Notes on a minibinder for a Kushneria pterin kinase, mutation by mutation

The target is 2-amino-4-hydroxy-6-hydroxymethyldihydropteridine diphosphokinase from Kushneria, and the binder is a 65-residue minibinder.

Target sequence: MAFVLFSLGSNAHRHQRIEAALTALHDAFGELLISRVFESHPVGFDSPCNFYNLVVGASCPWPVARLNQWCKQVERDNGRDHSAPKFSSRALDIDILCVDDLTGCVDGVSLPREEIAYNAFVLRPLAESFGDYRHPGTNKSYRELWETFDVDSQTLWPVTFDWQGQRISTNAPFQTATLTPARIR
Starting binder sequence: MKTVLQVLSEFSQRVRYGRGSKHYEKYREFLDYLYKKYVKPKKNSEESVKQMRKEFDEFMKKHPD

The two are predicted to dock like this:
């Protein structure tokens, strides 16, 4: 049994696709810890498709290989794979950020995921809702990583999001204090 | 002047939109390489940014979808 942090993202039918991912995660792992949902514009790209992004924590009894295969299957079930050209709409991204404190290439998965260090759409949900958790390899908390991050280069904002009749995200401005993630039993 | 972090984030966004590509895993490996080469050691100079962009453009040209 390991604690896993996931990054979820979608830029097409975003609410529906994030709902589907949360439902799949809940069905597979039970209790979820869920950050707020953030919206962002693509940086350095002229396309108008904004993303929703969030981070989810769950306990997982599977080996990393099985977990990775499962993530890819959920992505396939929530995305179209016919004749998708480069820069086509991609319905759902599920990325494994870390598995406990594992470091290195485990079953073909690079852990912790390097994007934590350079993409605000990954780090801000972590810092806000999992701020006291420690990044593997650096032994810094996600709050500490965020405090030194160049936030002005990557604009994102929280949005209202409901799932299964519950408001799991509000659009209140970002606070420097760590928020408790939404807990869904 | 954009920093090496900002430049990597731009590349990461372009790769993100190409997630359906047969080359997606190679794109991700290449971004991790750029992070380790330029961003982790904080090589913030105009020369480094120009070199990062050159390496990225050459990589993408060699791996069309």

The structures discussed here are computed models, and the effects on binding were predicted by scoring those modelled interfaces, not measured in a laboratory.

The first variant took the starting design as its baseline and carried three mutations: Arg16 to Met in the binder's first helix, Arg19 to Leu in the loop after it, and Arg28 to Lys in the second helix. Arg16 had lain against the target's Phe51 and Phe121 and hydrogen-bonded to Asn53. Arg19 had formed salt bridges with the target's Glu75, Asp93 and Asp95, while Arg28 sat near Arg113, a repulsive pairing. The variant ranked worse than the baseline, which was kept. Met16 still touched both phenylalanines but had lost the bond to Asn53, and Leu19 made only slight contact with Arg90. Lys28 gained salt bridges with Asp93 and Asp95. The likely reason is that these did not make up for the polar and charged contacts given up at 16 and 19, though the three effects cannot be separated.

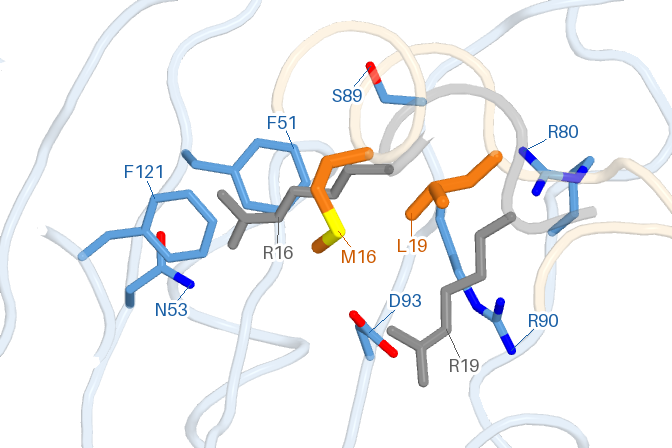
Close-up of Arg16 to Met and Arg19 to Leu, old side chains gray, new ones orange, and target residues including Phe51, Asn53, Arg90 and Phe121 blue. Only one of the repeated predictions is pictured each time, with dashes for its possible hydrogen bonds; a bond that most other predictions lack is treated as absent in the text.

Another variant carried a single mutation, Tyr17 to Leu, in the first helix. Tyr17 had touched the target's Pro42, Phe45, Phe51 and Phe87, and its side chain had hydrogen-bonded to the backbone of Cys49. This variant outperformed the baseline in silico, and Leu17 was carried forward. Leu17 kept only Phe45 and Phe51, while the binder's Gln13 now reached Pro42. A greasy side chain plainly suits two phenylalanines, but the contacts do not explain why fewer of them should rank better.

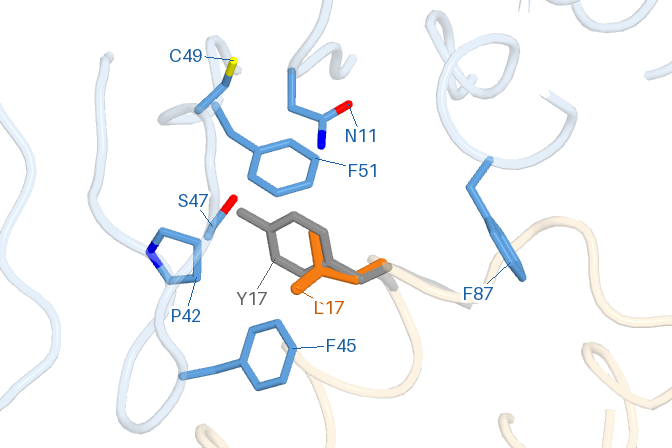
Close-up of Tyr17 to Leu beside the target's Pro42, Phe45, Cys49, Phe51 and Phe87.

Three mutations were then combined: Glu10 to Lys in the first helix, Gly20 to Ser in the loop, and Arg28 to Tyr in the second helix. Glu10 had lightly touched the target's Val43 and Gly44, and Gly20 had grazed Lys86 and Arg90. Arg28 had paired with Glu115 and hydrogen-bonded to Tyr118, despite Arg113 nearby. The variant was predicted to bind far worse, so the baseline stood. The model gave no docked arrangement that could be trusted, so new contacts cannot be read. Losing the Arg28 to Glu115 charge pair may have contributed, but the blame cannot be divided.

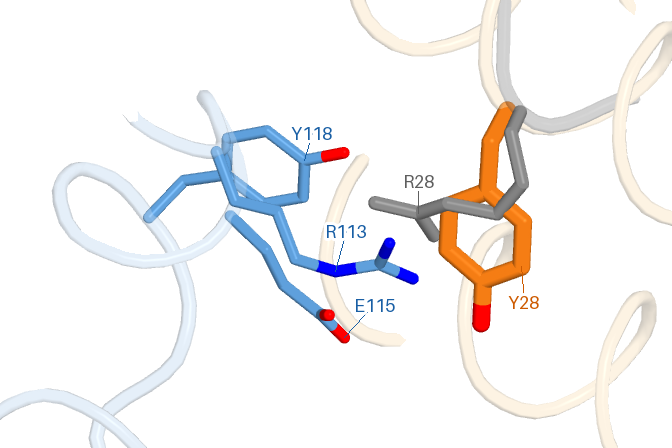
Close-up of Arg28 to Tyr, the variant laid onto the earlier design's pose, with the target's Arg113, Glu115 and Tyr118.

The next variant changed Glu10 to Gln, Arg16 to Tyr and, in the second helix, Tyr35 to Leu. Glu10 and Arg16 made the contacts already described, and Tyr35 had rested on the target's Ala117 and Tyr118. It was expected to be a much weaker binder, and the baseline was retained. The binder settled into a different placement. Tyr16 kept Phe51, Phe121 and the Asn53 bond and added Pro42, Gln10 moved to Ser153, and Leu35 kept only Tyr118. Since position 16 held its contacts, they do not explain the drop; the smaller Leu35 covering less of the target is one possible factor.

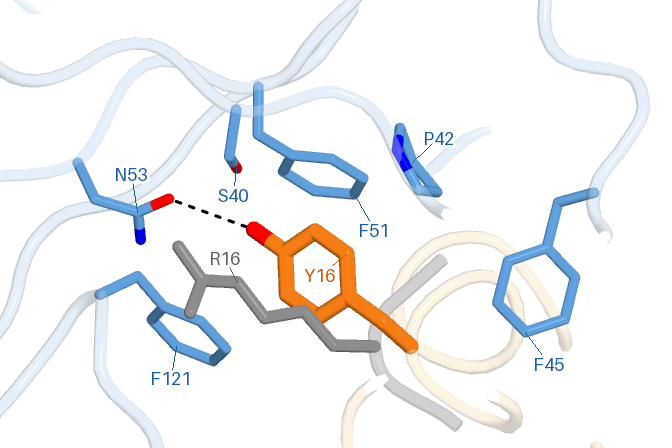
Close-up of Arg16 to Tyr, the old binder laid onto the new pose, with the target's Pro42, Phe51, Asn53 and Phe121.

Leu5, near the start of the first helix, was next mutated to Lys on its own. Leu5 had lain against the target's Tyr118 and Asp150. The variant ranked better than the baseline, and Lys5 was carried forward alongside Leu17. Lys5 kept Tyr118 and exchanged Asp150 for Phe149. A plausible reason is that a long, positively charged side chain suits a neighbourhood containing Asp150 while its carbon chain can still cover an aromatic ring. Gln13 also gained a side-chain hydrogen bond to the backbone of Val43.

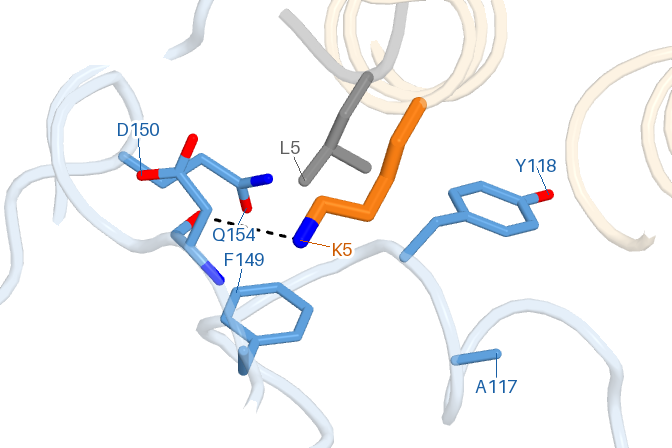
Close-up of Leu5 to Lys with the target's Tyr118, Phe149, Asp150 and Gln154.

Leu8 to Arg followed, also alone. Leu8 sits in the first helix and had rested against the target's Tyr118. The variant underperformed the baseline by a wide margin in silico and was set aside. No reliable docked arrangement came out of the model, so the fate of the contact is unknown. The likely problem is a charged, bulkier side chain replacing a greasy one against an aromatic ring.

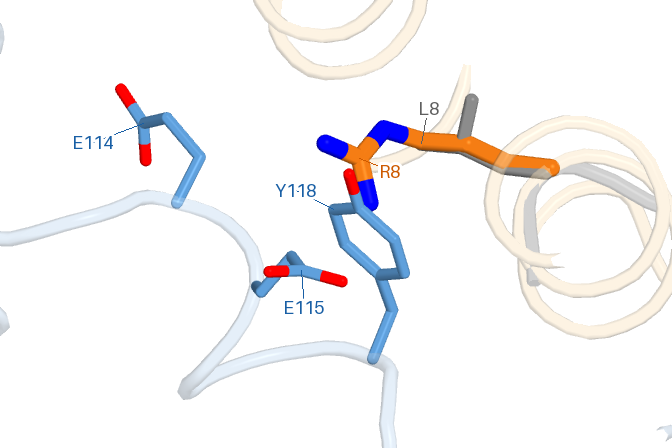
Close-up of Leu8 to Arg, the variant laid onto the earlier design's pose, with the target's Glu114, Glu115 and Tyr118.

Another triple variant carried Lys5 to Ser, Gly18 to Lys at the end of the first helix, and Lys36 to Gln in the second helix. Lys5 had touched Tyr118 and Phe149; Gly18 and Lys36 had only brushed the target's Phe87 and Glu114. It was predicted to bind worse, and the baseline remained. Ser5 hydrogen-bonded to Ser153 and Gln154 but no longer covered the aromatic pair, and the other two new residues made no lasting contact. Arg16 also lost Phe51 and Asn53. The short Ser5 probably could not replace the reach of lysine, though the mutations were not tested separately.

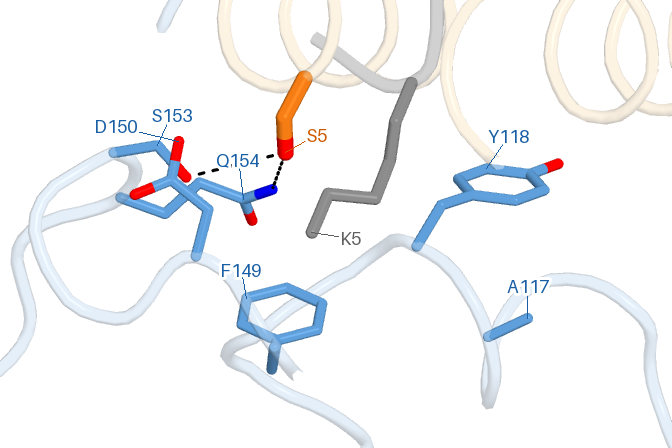
Close-up of Lys5 to Ser with the target's Tyr118, Phe149, Asp150, Ser153 and Gln154.

Gln13 to Arg was then tried alone. Gln13, in the middle of the first helix, had touched the target's Pro42, Val43 and Phe121 and hydrogen-bonded to the backbone of Val43. The variant ranked far worse, leaving the baseline unchanged. Arg13 was not short of contacts: it reached Val43, Phe121 and Gln154 and bonded to the backbone of Ser153. However, Lys5 lost Phe149 and Glu10 lost Gly44. The larger, charged side chain probably fitted poorly among these mostly greasy neighbours.

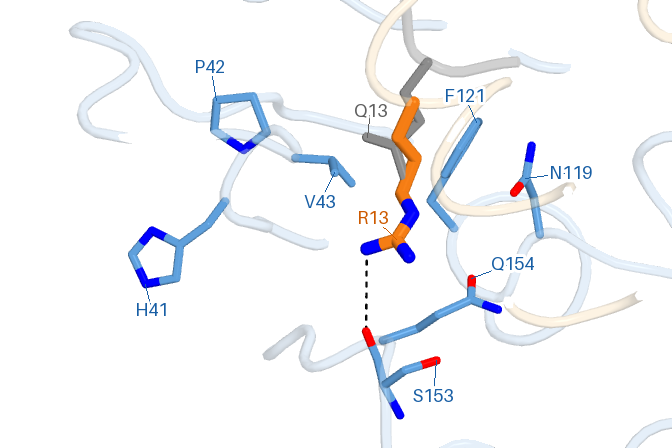
Close-up of Gln13 to Arg with the target's Pro42, Val43, Phe121, Ser153 and Gln154.

A further variant combined Ser9 to Val and Leu17 to Tyr, both in the first helix, with Gly20 to Asp in the loop. Ser9 had hydrogen-bonded to the target's Asn119, Leu17 had touched Phe45 and Phe51, and Gly20 had grazed Arg90. The variant was expected to be a stronger binder than the baseline, and all three mutations were carried forward with Lys5. Val9 now lay against Val43, Tyr118 and Gln154. Tyr17 recovered Pro42 and the bond to the backbone of Cys49 and also touched Ser47, while Asp20 made only slight contacts. Broader greasy contact from Val9 and Tyr17 is a reasonable explanation, but the credit belongs to the group.

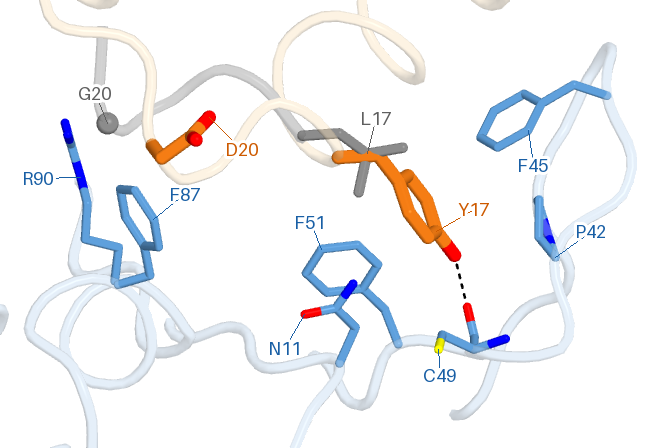
Close-up of Leu17 to Tyr and Gly20 to Asp with the target's Pro42, Phe45, Cys49, Phe51 and Arg90.

On this new baseline came Gln13 to Met, Arg19 to Phe and Glu25 to Asp, the last in the second helix. Gln13 now touched only Val43, Arg19 lay against the target's Arg90, and Glu25 formed a salt bridge with Lys72. The variant ranked worse and was not adopted. Met13 added Phe121 and Asp25 kept its salt bridge, but Phe19 hardly met Arg90. Arg16 exchanged its Asn53 bond for a salt bridge with Asp93. Loss of the Asn53 bond may have mattered, but no single mutation can be blamed.

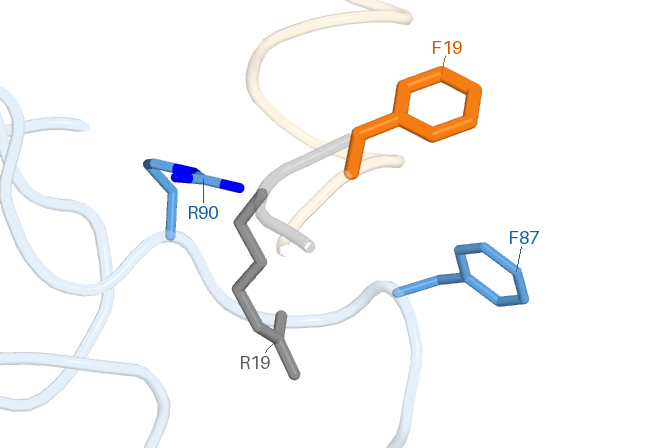
Close-up of Arg19 to Phe with the target's Phe87 and Arg90.

Arg16 to Phe tested that position alone. Arg16 was again touching Phe51 and Phe121 and bonded to Asn53. In silico, the variant underperformed the baseline badly, and Arg16 stayed. The binder shifted, and Phe16 was left with slight contact to Arg90. Phenylalanine has no polar group with which to bond to Asn53, which probably helped to unseat it.

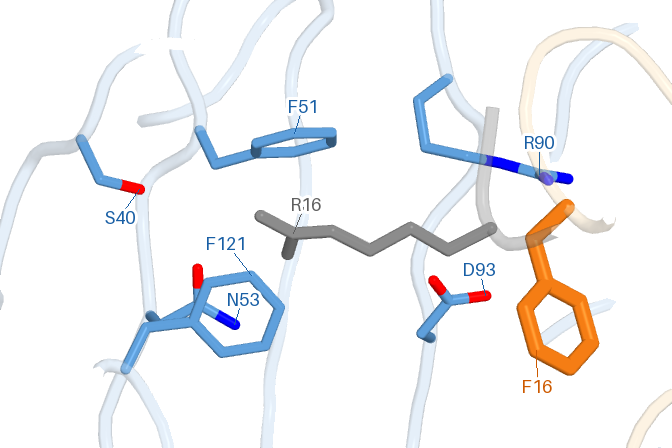
Close-up of Arg16 to Phe with the target's Phe51, Asn53, Arg90 and Phe121.

Lys5 to Gln was another single mutation. Lys5 was touching Tyr118 and Phe149, with a side-chain hydrogen bond to the backbone of Asp150. The variant was predicted to bind worse, so Lys5 was retained. Gln5 kept Tyr118 and the Asp150 bond but lost Phe149, and Gln6 lost its contacts with Asp152. The shorter, uncharged side chain is the likely weakness.

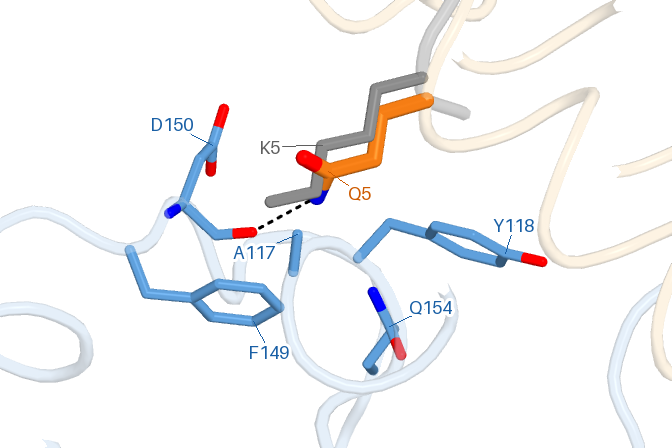
Close-up of Lys5 to Gln with the target's Tyr118, Phe149, Asp150 and Gln154.

The next variant joined Glu10 to Gln, Glu25 to Leu and Arg28 to Tyr. Glu10 had touched Val43 and Gly44, Glu25 had paired with Lys72, and Arg28 with Glu115. It ranked far below the baseline, which was kept. Gln10 bonded to the backbone of Gly44, Leu25 still touched Lys72, and Tyr28 made slight contact with Arg113. Two salt bridges had disappeared, a likely shared cause, and Arg16 had also lost Asn53.

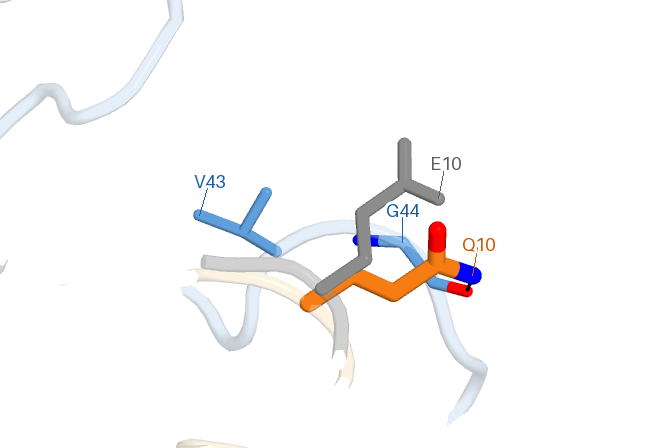
Close-up of Glu10 to Gln with the target's Val43 and Gly44.

Lys5 to Glu, Gln13 to Leu and Tyr17 to Phe were then made together in the first helix. Lys5 had its Asp150 bond, Gln13 touched Val43, and Tyr17 bonded to the backbone of Cys49 among Pro42, Phe45, Ser47 and Phe51. This was expected to be a far weaker binder, and none of the three was kept. Its docked arrangement was too uncertain to interpret. A negative charge at 5, near Asp150 and Asp152, is a plausible contributor, but not an isolated one.

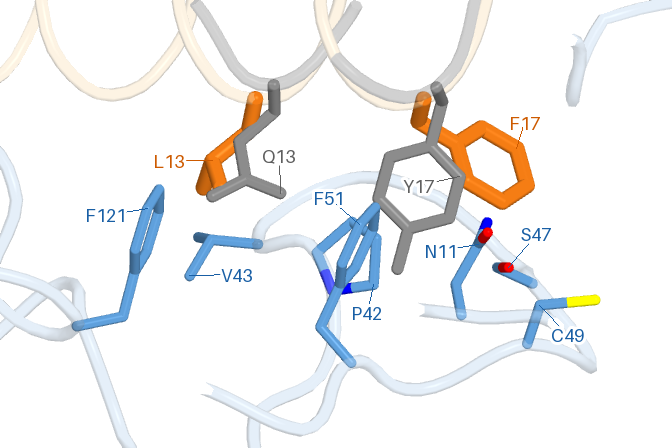
Close-up of Gln13 to Leu and Tyr17 to Phe with the target's Pro42, Val43, Cys49, Phe51 and Phe121.

Val9 to Ala came alone. Val9 had lain against the target's Val43, Tyr118 and Gln154. The variant was predicted to bind far worse, and Val9 remained. Ala9 only skimmed Tyr118, Asn119 and Gln154, while Arg16 lost Phe51 and Asn53. The smaller side chain probably left the surface poorly filled.

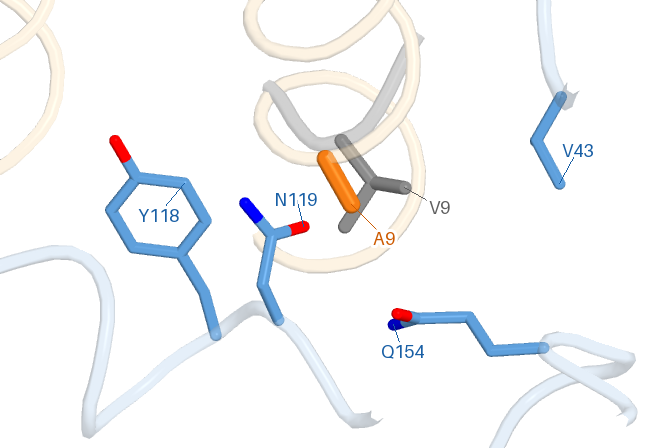
Close-up of Val9 to Ala with the target's Val43, Tyr118, Asn119 and Gln154.

Gln13 to Arg was tried again, now beside Val9 and Tyr17, with Gln13 touching only Val43. Once more the variant ranked far worse, and Gln13 stayed. Arg13 still touched Val43, but Val9 no longer did, Glu10 lost Gly44, and Arg16 swapped Asn53 for Asp93. A bulky charge beside Val43 again seems the likely fault.

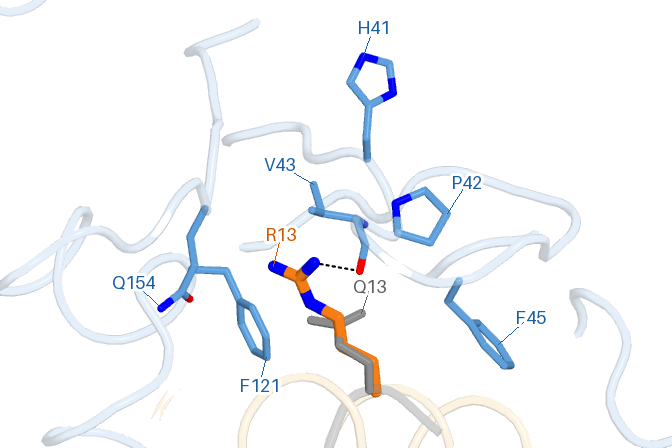
Close-up of Gln13 to Arg with the target's Pro42, Val43, Phe45, Phe121 and Gln154.

The overall best was therefore the variant that introduced Val9, Tyr17 and Asp20 on top of Lys5. It ranked far better than the starting design, from which it differs at positions 5, 9 and 20, since Tyr17 is the original residue.

Final binder sequence: MKTVKQVLVEFSQRVRYGRDSKHYEKYREFLDYLYKKYVKPKKNSEESVKQMRKEFDEFMKKHPD

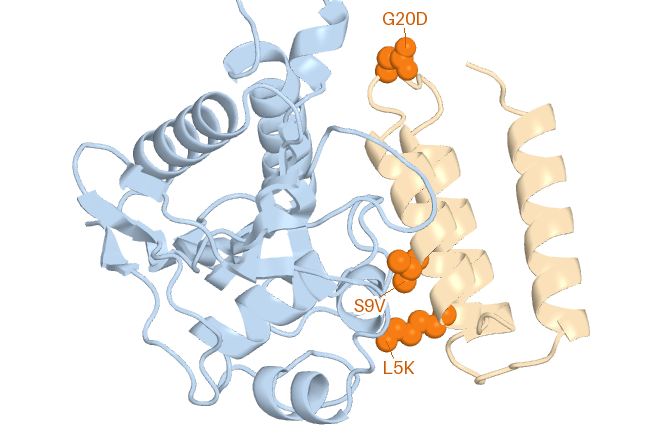
The whole final complex, target pale blue and binder pale orange, with the side chains that differ from the start shown as orange spheres.

What does this target want from a binder? The predictions favor a first helix that carries most of the interface. Position 5 favors a long, positive side chain beside Tyr118, Phe149 and Asp150: Lys outranked Leu and Gln in single mutations, while Ser and Glu failed only in company. Position 8 favors greasy Leu against Tyr118, and Arg there is best avoided. Position 9 favors Val over the smaller Ala; its advantage over Ser was seen only within a group.

Position 13 favors Gln near Val43, with Arg clearly disfavored on two baselines; Met and Leu were never tested alone. Position 16 favors Arg, which covers Phe51 and Phe121 while bonding to Asn53. Phe failed there alone, and Met and Tyr failed in groups. Position 17 wants a greasy or aromatic side chain near Phe45 and Phe51, but the choice is open: Leu beat Tyr alone, and Tyr returned in a successful group.

Elsewhere the lessons are softer. Keeping Glu10 near Val43 and Gly44, Arg19 near Arg90, Glu25 paired with Lys72, Arg28 paired with Glu115, and Tyr35 on Ala117 and Tyr118 is the cautious choice, because every variant that changed them ranked worse, though always with other mutations present. The general warning is against placing charge on the greasy patches or trimming side chains that fill them, and against counting contacts alone, since some variants kept or gained contacts and still ranked worse.